# Substitutions in a minibinder against a Plesiomonas toxin

The target was a toxin from Plesiomonas, possibly just one domain of it.

Target sequence: MPTQTAFPARLSPITEWQIVLTQLLKTHYGLALNDTPFSDEQAIRTSIHAGLTLSEALNSFVDKYNLQRIDQVAFYCDPTPYISAYDIQRARRITGLAAIH

Starting minibinder: PEVVEVKGLRFIIRKIGRSKDGSNEPEYLVEMDSGYIENKLLKLFKDEEKKERFKNFMKSLKNMRLYAGGRIELTLTESELKEFLEFLKEVEQ

All structures and binding effects described here were predicted by computation, not measured.

## Trial 1: Met64→Phe

Under Met64→Phe, predicted affinity fell sharply. The binder's Met64, on a strand, had rested against the target's Lys64 and Tyr65, with a backbone hydrogen bond to Asn66. The variant had no reliable binding pose, perhaps because a rigid ring fitted poorly there.

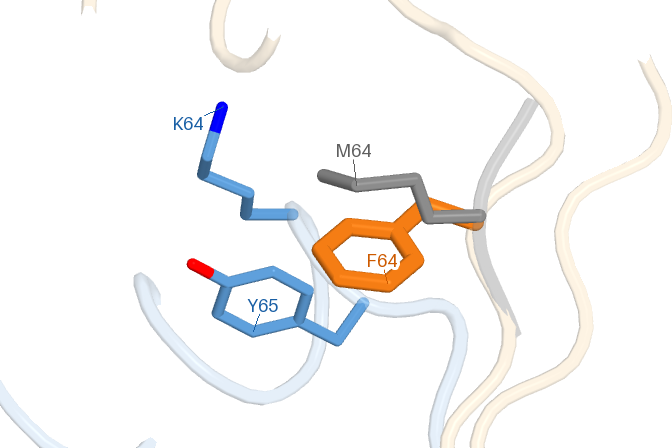
Met64→Phe near the target's Lys64 and Tyr65, with the old side chain gray, the new one orange and target residues blue. Here and below, any dashes link polar atoms that lie close in one sampled model; the description keeps to bonds found in a majority of the models.

## Trial 2: Ala68→Leu

For predicted binding, Ala68→Leu was detrimental. Leucine still touched the target's Gly30, but the binder's neighboring Gly69 lost its backbone hydrogen bond to that residue. The extra bulk may have displaced the loop.

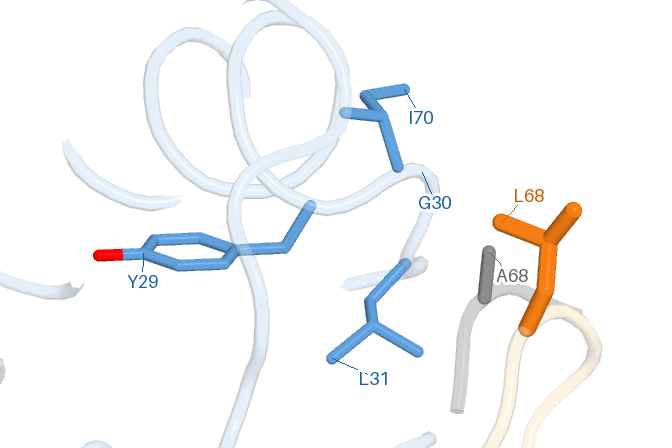
Ala68→Leu with the target's Tyr29, Gly30, Leu31 and Ile70.

## Trial 3: Glu38→Leu

With Glu38→Leu in the binder's first helix, modelled binding weakened greatly. Glutamate had only grazed the target's Pro37, yet leucine left no dependable pose. So faint a contact did not explain the loss.

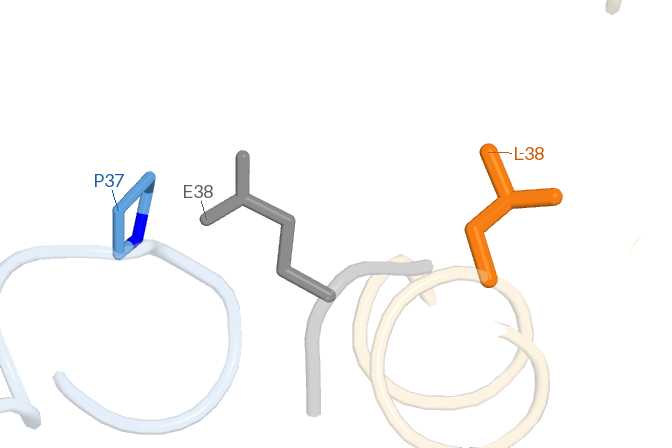
Glu38→Leu, laid onto the earlier pose, beside the target's Pro37.

## Trial 4: Glu38→Ala

As a result of Glu38→Ala, computed affinity decreased steeply. The complex was again uncertain. Since small and large nonpolar residues fared alike, glutamate's polarity or charge may have mattered.

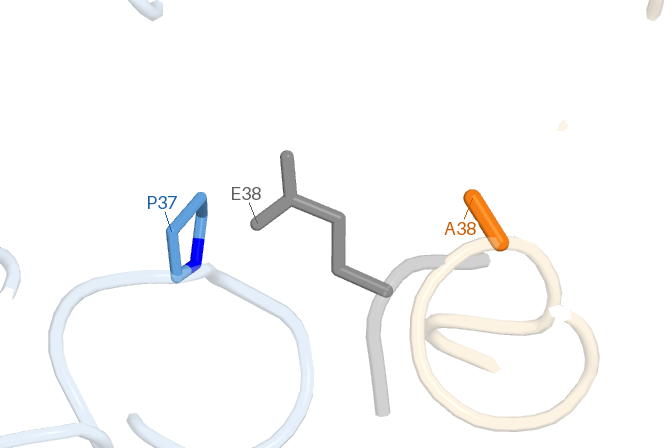
Ala38 replacing glutamate on the earlier pose, near the target's Pro37.

## Trial 5: Ala68→Gly

Under Ala68→Gly, the predicted interface became much weaker. Removing the methyl group that lay against the target's Gly30 left no trustworthy pose. Glycine may have loosened the loop, whereas leucine had perhaps crowded it.

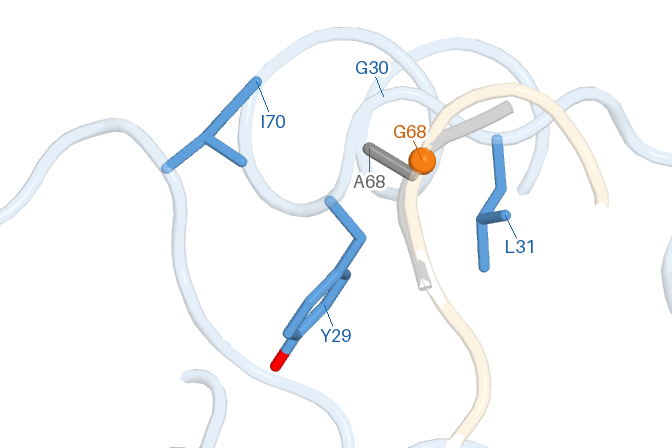
Ala68→Gly beside the target's Tyr29, Gly30 and Leu31.

## Trial 6: Gly35→Tyr

The Gly35→Tyr variant was predicted to be a far weaker binder. This loop glycine had just brushed the target's Asp35, and with tyrosine no clear pose emerged. The loop may have needed glycine's flexibility or lacked room for a ring.

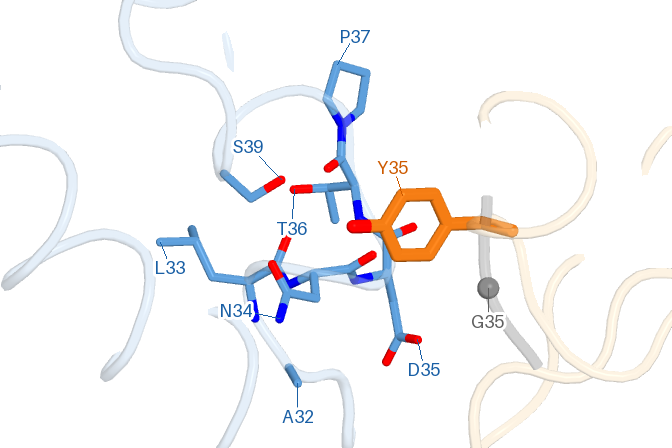
Gly35→Tyr, laid onto the earlier pose, near the target's Asn34, Asp35, Thr36 and Pro37.

## Trial 7: Met64→Asp

Under Met64→Asp, modelled affinity dropped a long way. Although the target's Lys64 offered an opposite charge, the variant found no convincing pose. Short, charged aspartate probably could not replace methionine's nonpolar contact with that lysine and Tyr65.

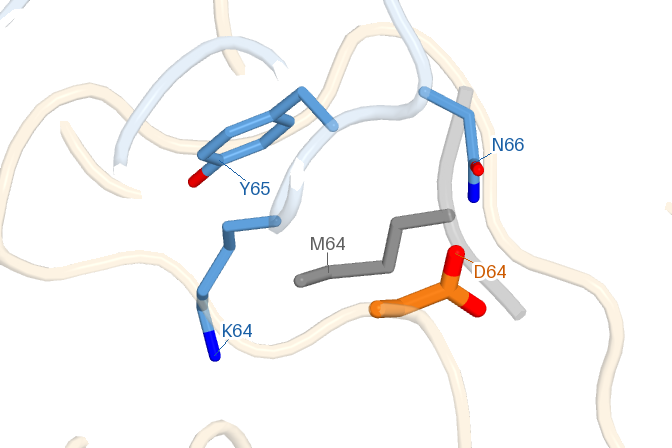
Met64→Asp, laid onto the earlier pose, with the target's Lys64, Tyr65 and Asn66.

## Trial 8: Tyr67→Arg

For predicted binding, Tyr67→Arg was very damaging. The binder's tyrosine had hardly touched the target's Leu31, but arginine left the complex unresolved. The contacts gave little explanation, though the ring may have supported its own strand.

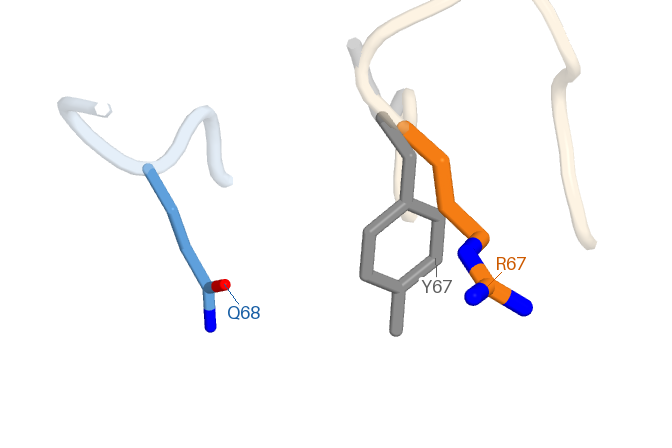
Tyr67→Arg near the target's Gln68.

## Trial 9: Gly70→Lys

With Gly70→Lys, computed binding weakened. Glycine, at the start of a strand, had skimmed the target's Leu31 and Asp35. Lysine leaned on Asp35 and formed a salt bridge with it, but the binder's Gly69 lost its backbone bond to the target's Gly30. As in trial 2, disturbing that bond seemed costly.

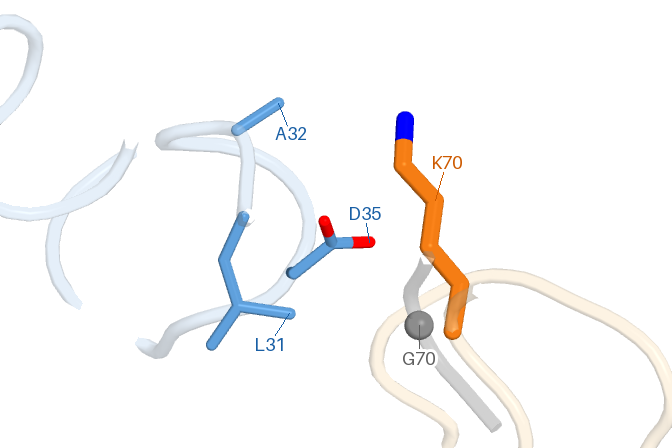
Gly70→Lys with the target's Leu31, Ala32 and Asp35.

## Trial 10: Met64→Leu

As a result of Met64→Leu, predicted affinity increased, and this became the best design so far. Leucine kept the contacts with the target's Lys64 and Tyr65. The gain came even though the backbone bond to Asn66 disappeared and the binder's Asp33 approached the target's like-charged Asp35. Leucine may have suited the site by being nonpolar, less floppy than methionine and smaller than phenylalanine.

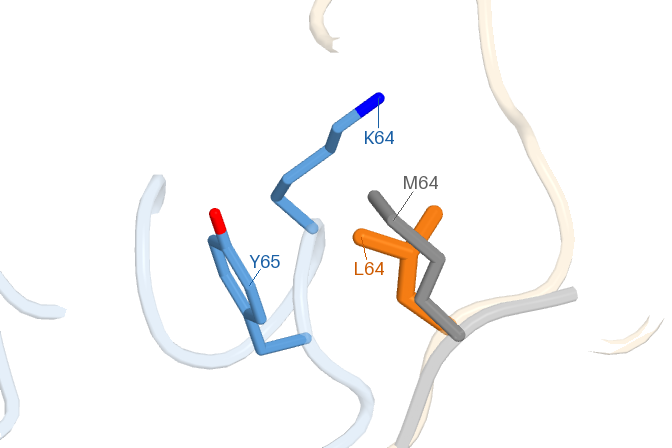
Met64→Leu against the target's Lys64 and Tyr65.

## Trial 11: Glu38→Val

Under Glu38→Val, the modelled interface became far weaker. In the Leu64 design, glutamate had lain against the target's Thr36 and Pro37, and valine gave no reliable pose. Like leucine and alanine, it removed a carboxylate that may have been needed.

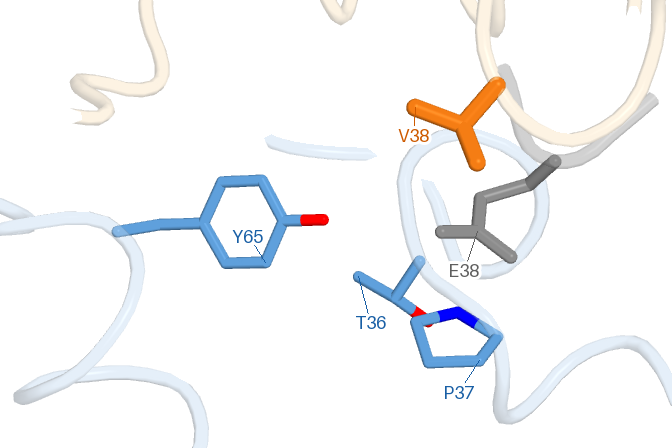
Glu38→Val, laid onto the earlier pose, near the target's Thr36, Pro37 and Tyr65.

## Trial 12: Leu61→Tyr

As a variant of the best design so far, Leu61→Tyr was a much weaker predicted binder. This loop leucine's backbone had hydrogen-bonded to the target's Lys64, while tyrosine made no lasting contact. The binder's Lys59 and Leu64 also let go of that lysine.

In exchange, the binder's Glu38 gained a salt bridge to the target's Lys64 and a hydrogen bond to Tyr65, the binder's Lys62 made a backbone bond to the target's Asn66, and the aspartate repulsion eased. These apparently could not replace the original grip on the lysine.

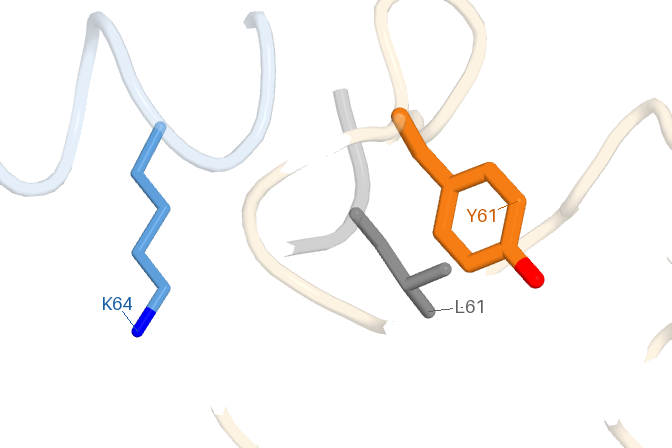
Leu61→Tyr beside the target's Lys64.

## Trial 13: Ala68→Phe

Under Ala68→Phe, computed affinity went down heavily. The ring still met the target's Gly30, and the binder's Asp33 even moved away from the target's Asp35, so the contacts did not explain the drop. Alongside leucine and glycine, it suggested that alanine was about the size this loop could use.

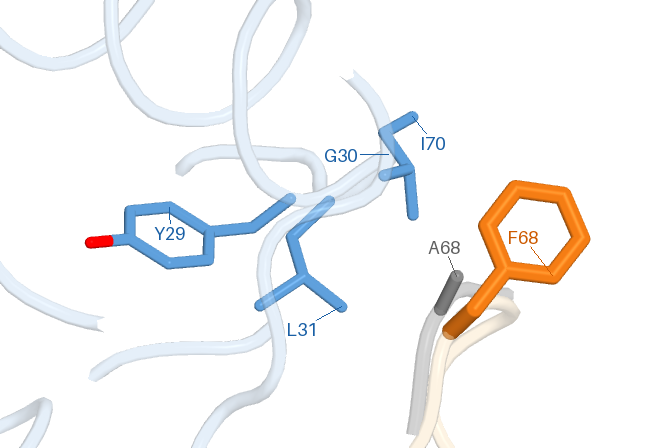
Ala68→Phe with the target's Tyr29, Gly30, Leu31 and Ile70.

## Trial 14: Leu66→Gln

For predicted binding, Leu66→Gln was beneficial, and it was carried forward with Leu64. On the strand, leucine had touched the target's Leu31, Phe61, Tyr65 and Leu67. Glutamine gave up Phe61, kept the rest and the backbone pairing with Tyr65, and added a hydrogen bond to the backbone of Asp35. Its amide probably helped by reaching a polar group beside the nonpolar patch.

Elsewhere in the binder, Tyr36 gained contact with the target's Thr36, while Ser34 lost its hydrogen bond and packing with the target's Asp35. The repulsion between that aspartate and the binder's Asp33 also disappeared.

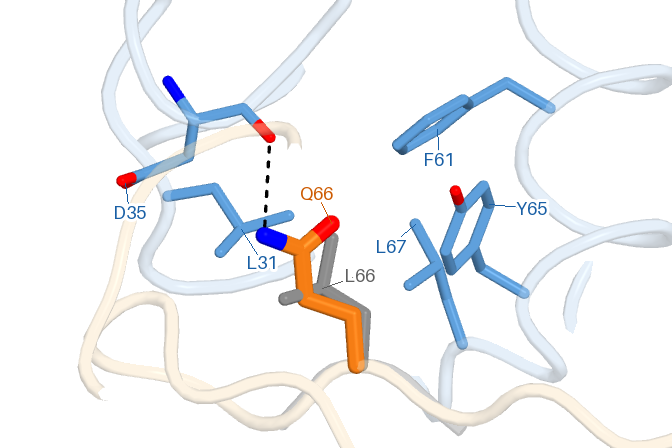
Leu66→Gln among the target's Leu31, Asp35, Phe61, Tyr65 and Leu67.

## Trial 15: Tyr36→Ser

With Tyr36→Ser, modelled binding improved, and serine joined Leu64 and Gln66 in the best design so far. The loop tyrosine had spread across the target's Asp35, Thr36, Pro37, Phe61 and Tyr65, whereas serine touched only Thr36. The binder's Gln66 also lost the target's Leu67, and its Ile72 lost the target's Tyr65. Lost contacts could not explain a gain, but the smaller residue may have let its neighbors settle closer.

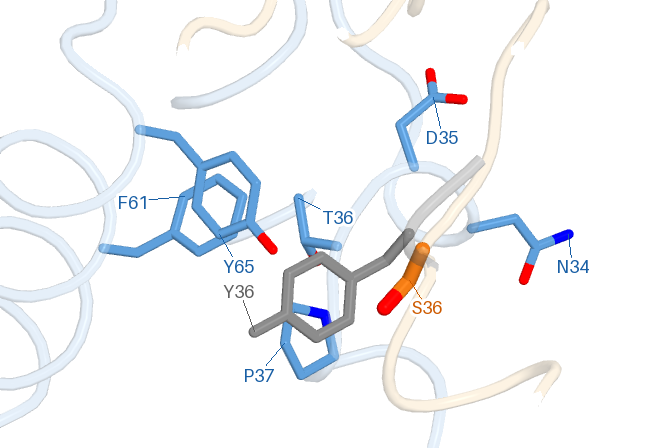
Tyr36→Ser near the target's Asp35, Thr36, Pro37, Phe61 and Tyr65.

## Trial 16: Glu38→Arg

As a result of Glu38→Arg, predicted affinity plunged. Glutamate now hydrogen-bonded to the target's Tyr65, and arginine left no credible pose. Polarity alone seemed insufficient, and a positive charge may have been unwelcome near the target's Lys64.

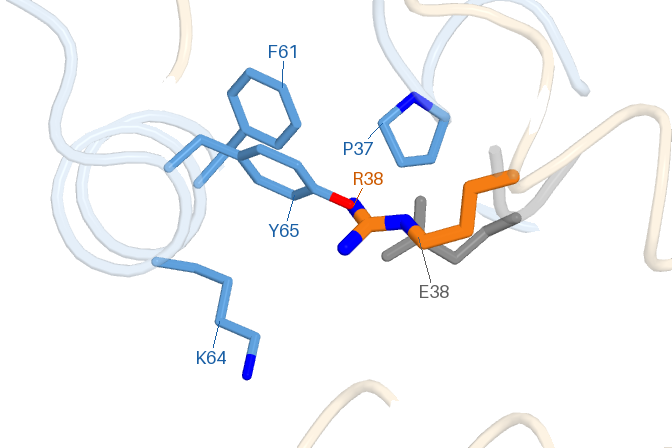
Glu38→Arg, laid onto the earlier pose, with the target's Pro37, Phe61, Lys64 and Tyr65.

## Trial 17: Glu38→Ala

Under Glu38→Ala, this time in the Ser36 design, the computed interface became much weaker. Alanine could not hydrogen-bond to the target's Tyr65, and the pose was uncertain, as in trial 4. Every replacement here pointed to a need for the acidic side chain.

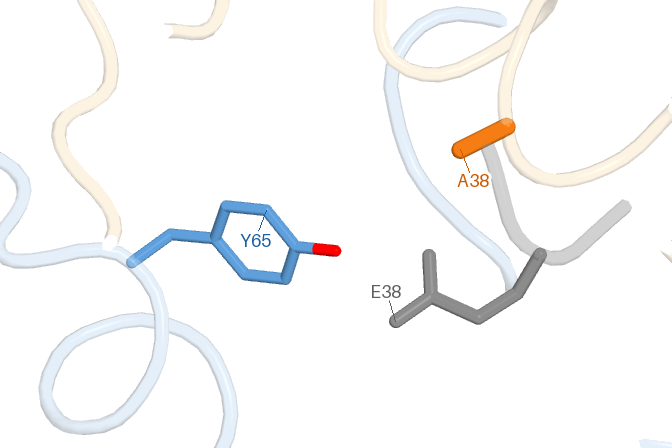
Glu38→Ala, laid onto the earlier pose, beside the target's Tyr65.

## What the target wants from a binder

The best design overall carried Tyr36→Ser/Met64→Leu/Leu66→Gln. It was predicted to bind far better than the start, with a confidently modelled interface.

Final sequence: PEVVEVKGLRFIIRKIGRSKDGSNEPEYLVEMDSGSIENKLLKLFKDEEKKERFKNFMKSLKNLRQYAGGRIELTLTESELKEFLEFLKEVEQ

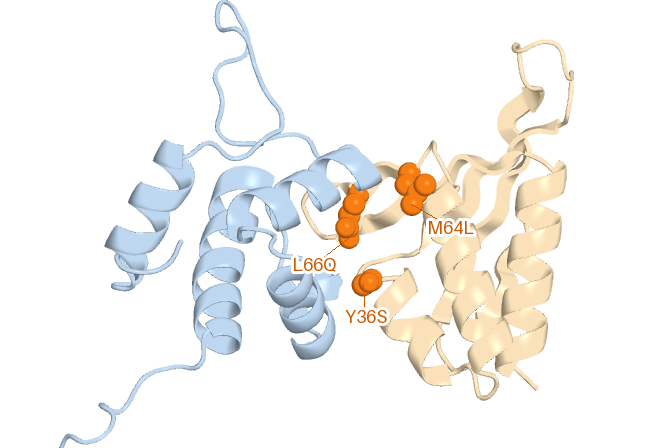
The final complex, with the target pale blue, the binder pale orange and side chains that differ from the start as orange spheres.

The predictions favored a binder strand lying along the target's Lys64 and Tyr65. Position 64 did best with a medium aliphatic side chain, leucine, rather than a ring or an acid. Position 66 favored glutamine, which covered the target's Leu31 and Tyr65 while bonding to the backbone of Asp35. Between them, the binder's Arg65 rested on the target's Asn66.

Backbone hydrogen bonds secured either side, from the binder's Met58, Lys59 and Leu61 to the target's Lys64, and from the binder's Gly69 to the target's Gly30. The models favored leaving the binder's Leu61, Tyr67, Ala68 and Gly70 in place, and avoiding added bulk around Gly69 even when it brought a salt bridge.

Facing the target's stretch from Asp35 to Ser39, they favored small residues, Gly35 and Ser36, over tyrosines. The binder's Asn39 hydrogen-bonded to the target's Ser39 and to the backbone of Thr36 and Pro37, though it was never varied. Position 38 called for glutamate, bonded to the target's Tyr65, since every nonpolar or positive replacement tried there sharply weakened predicted binding.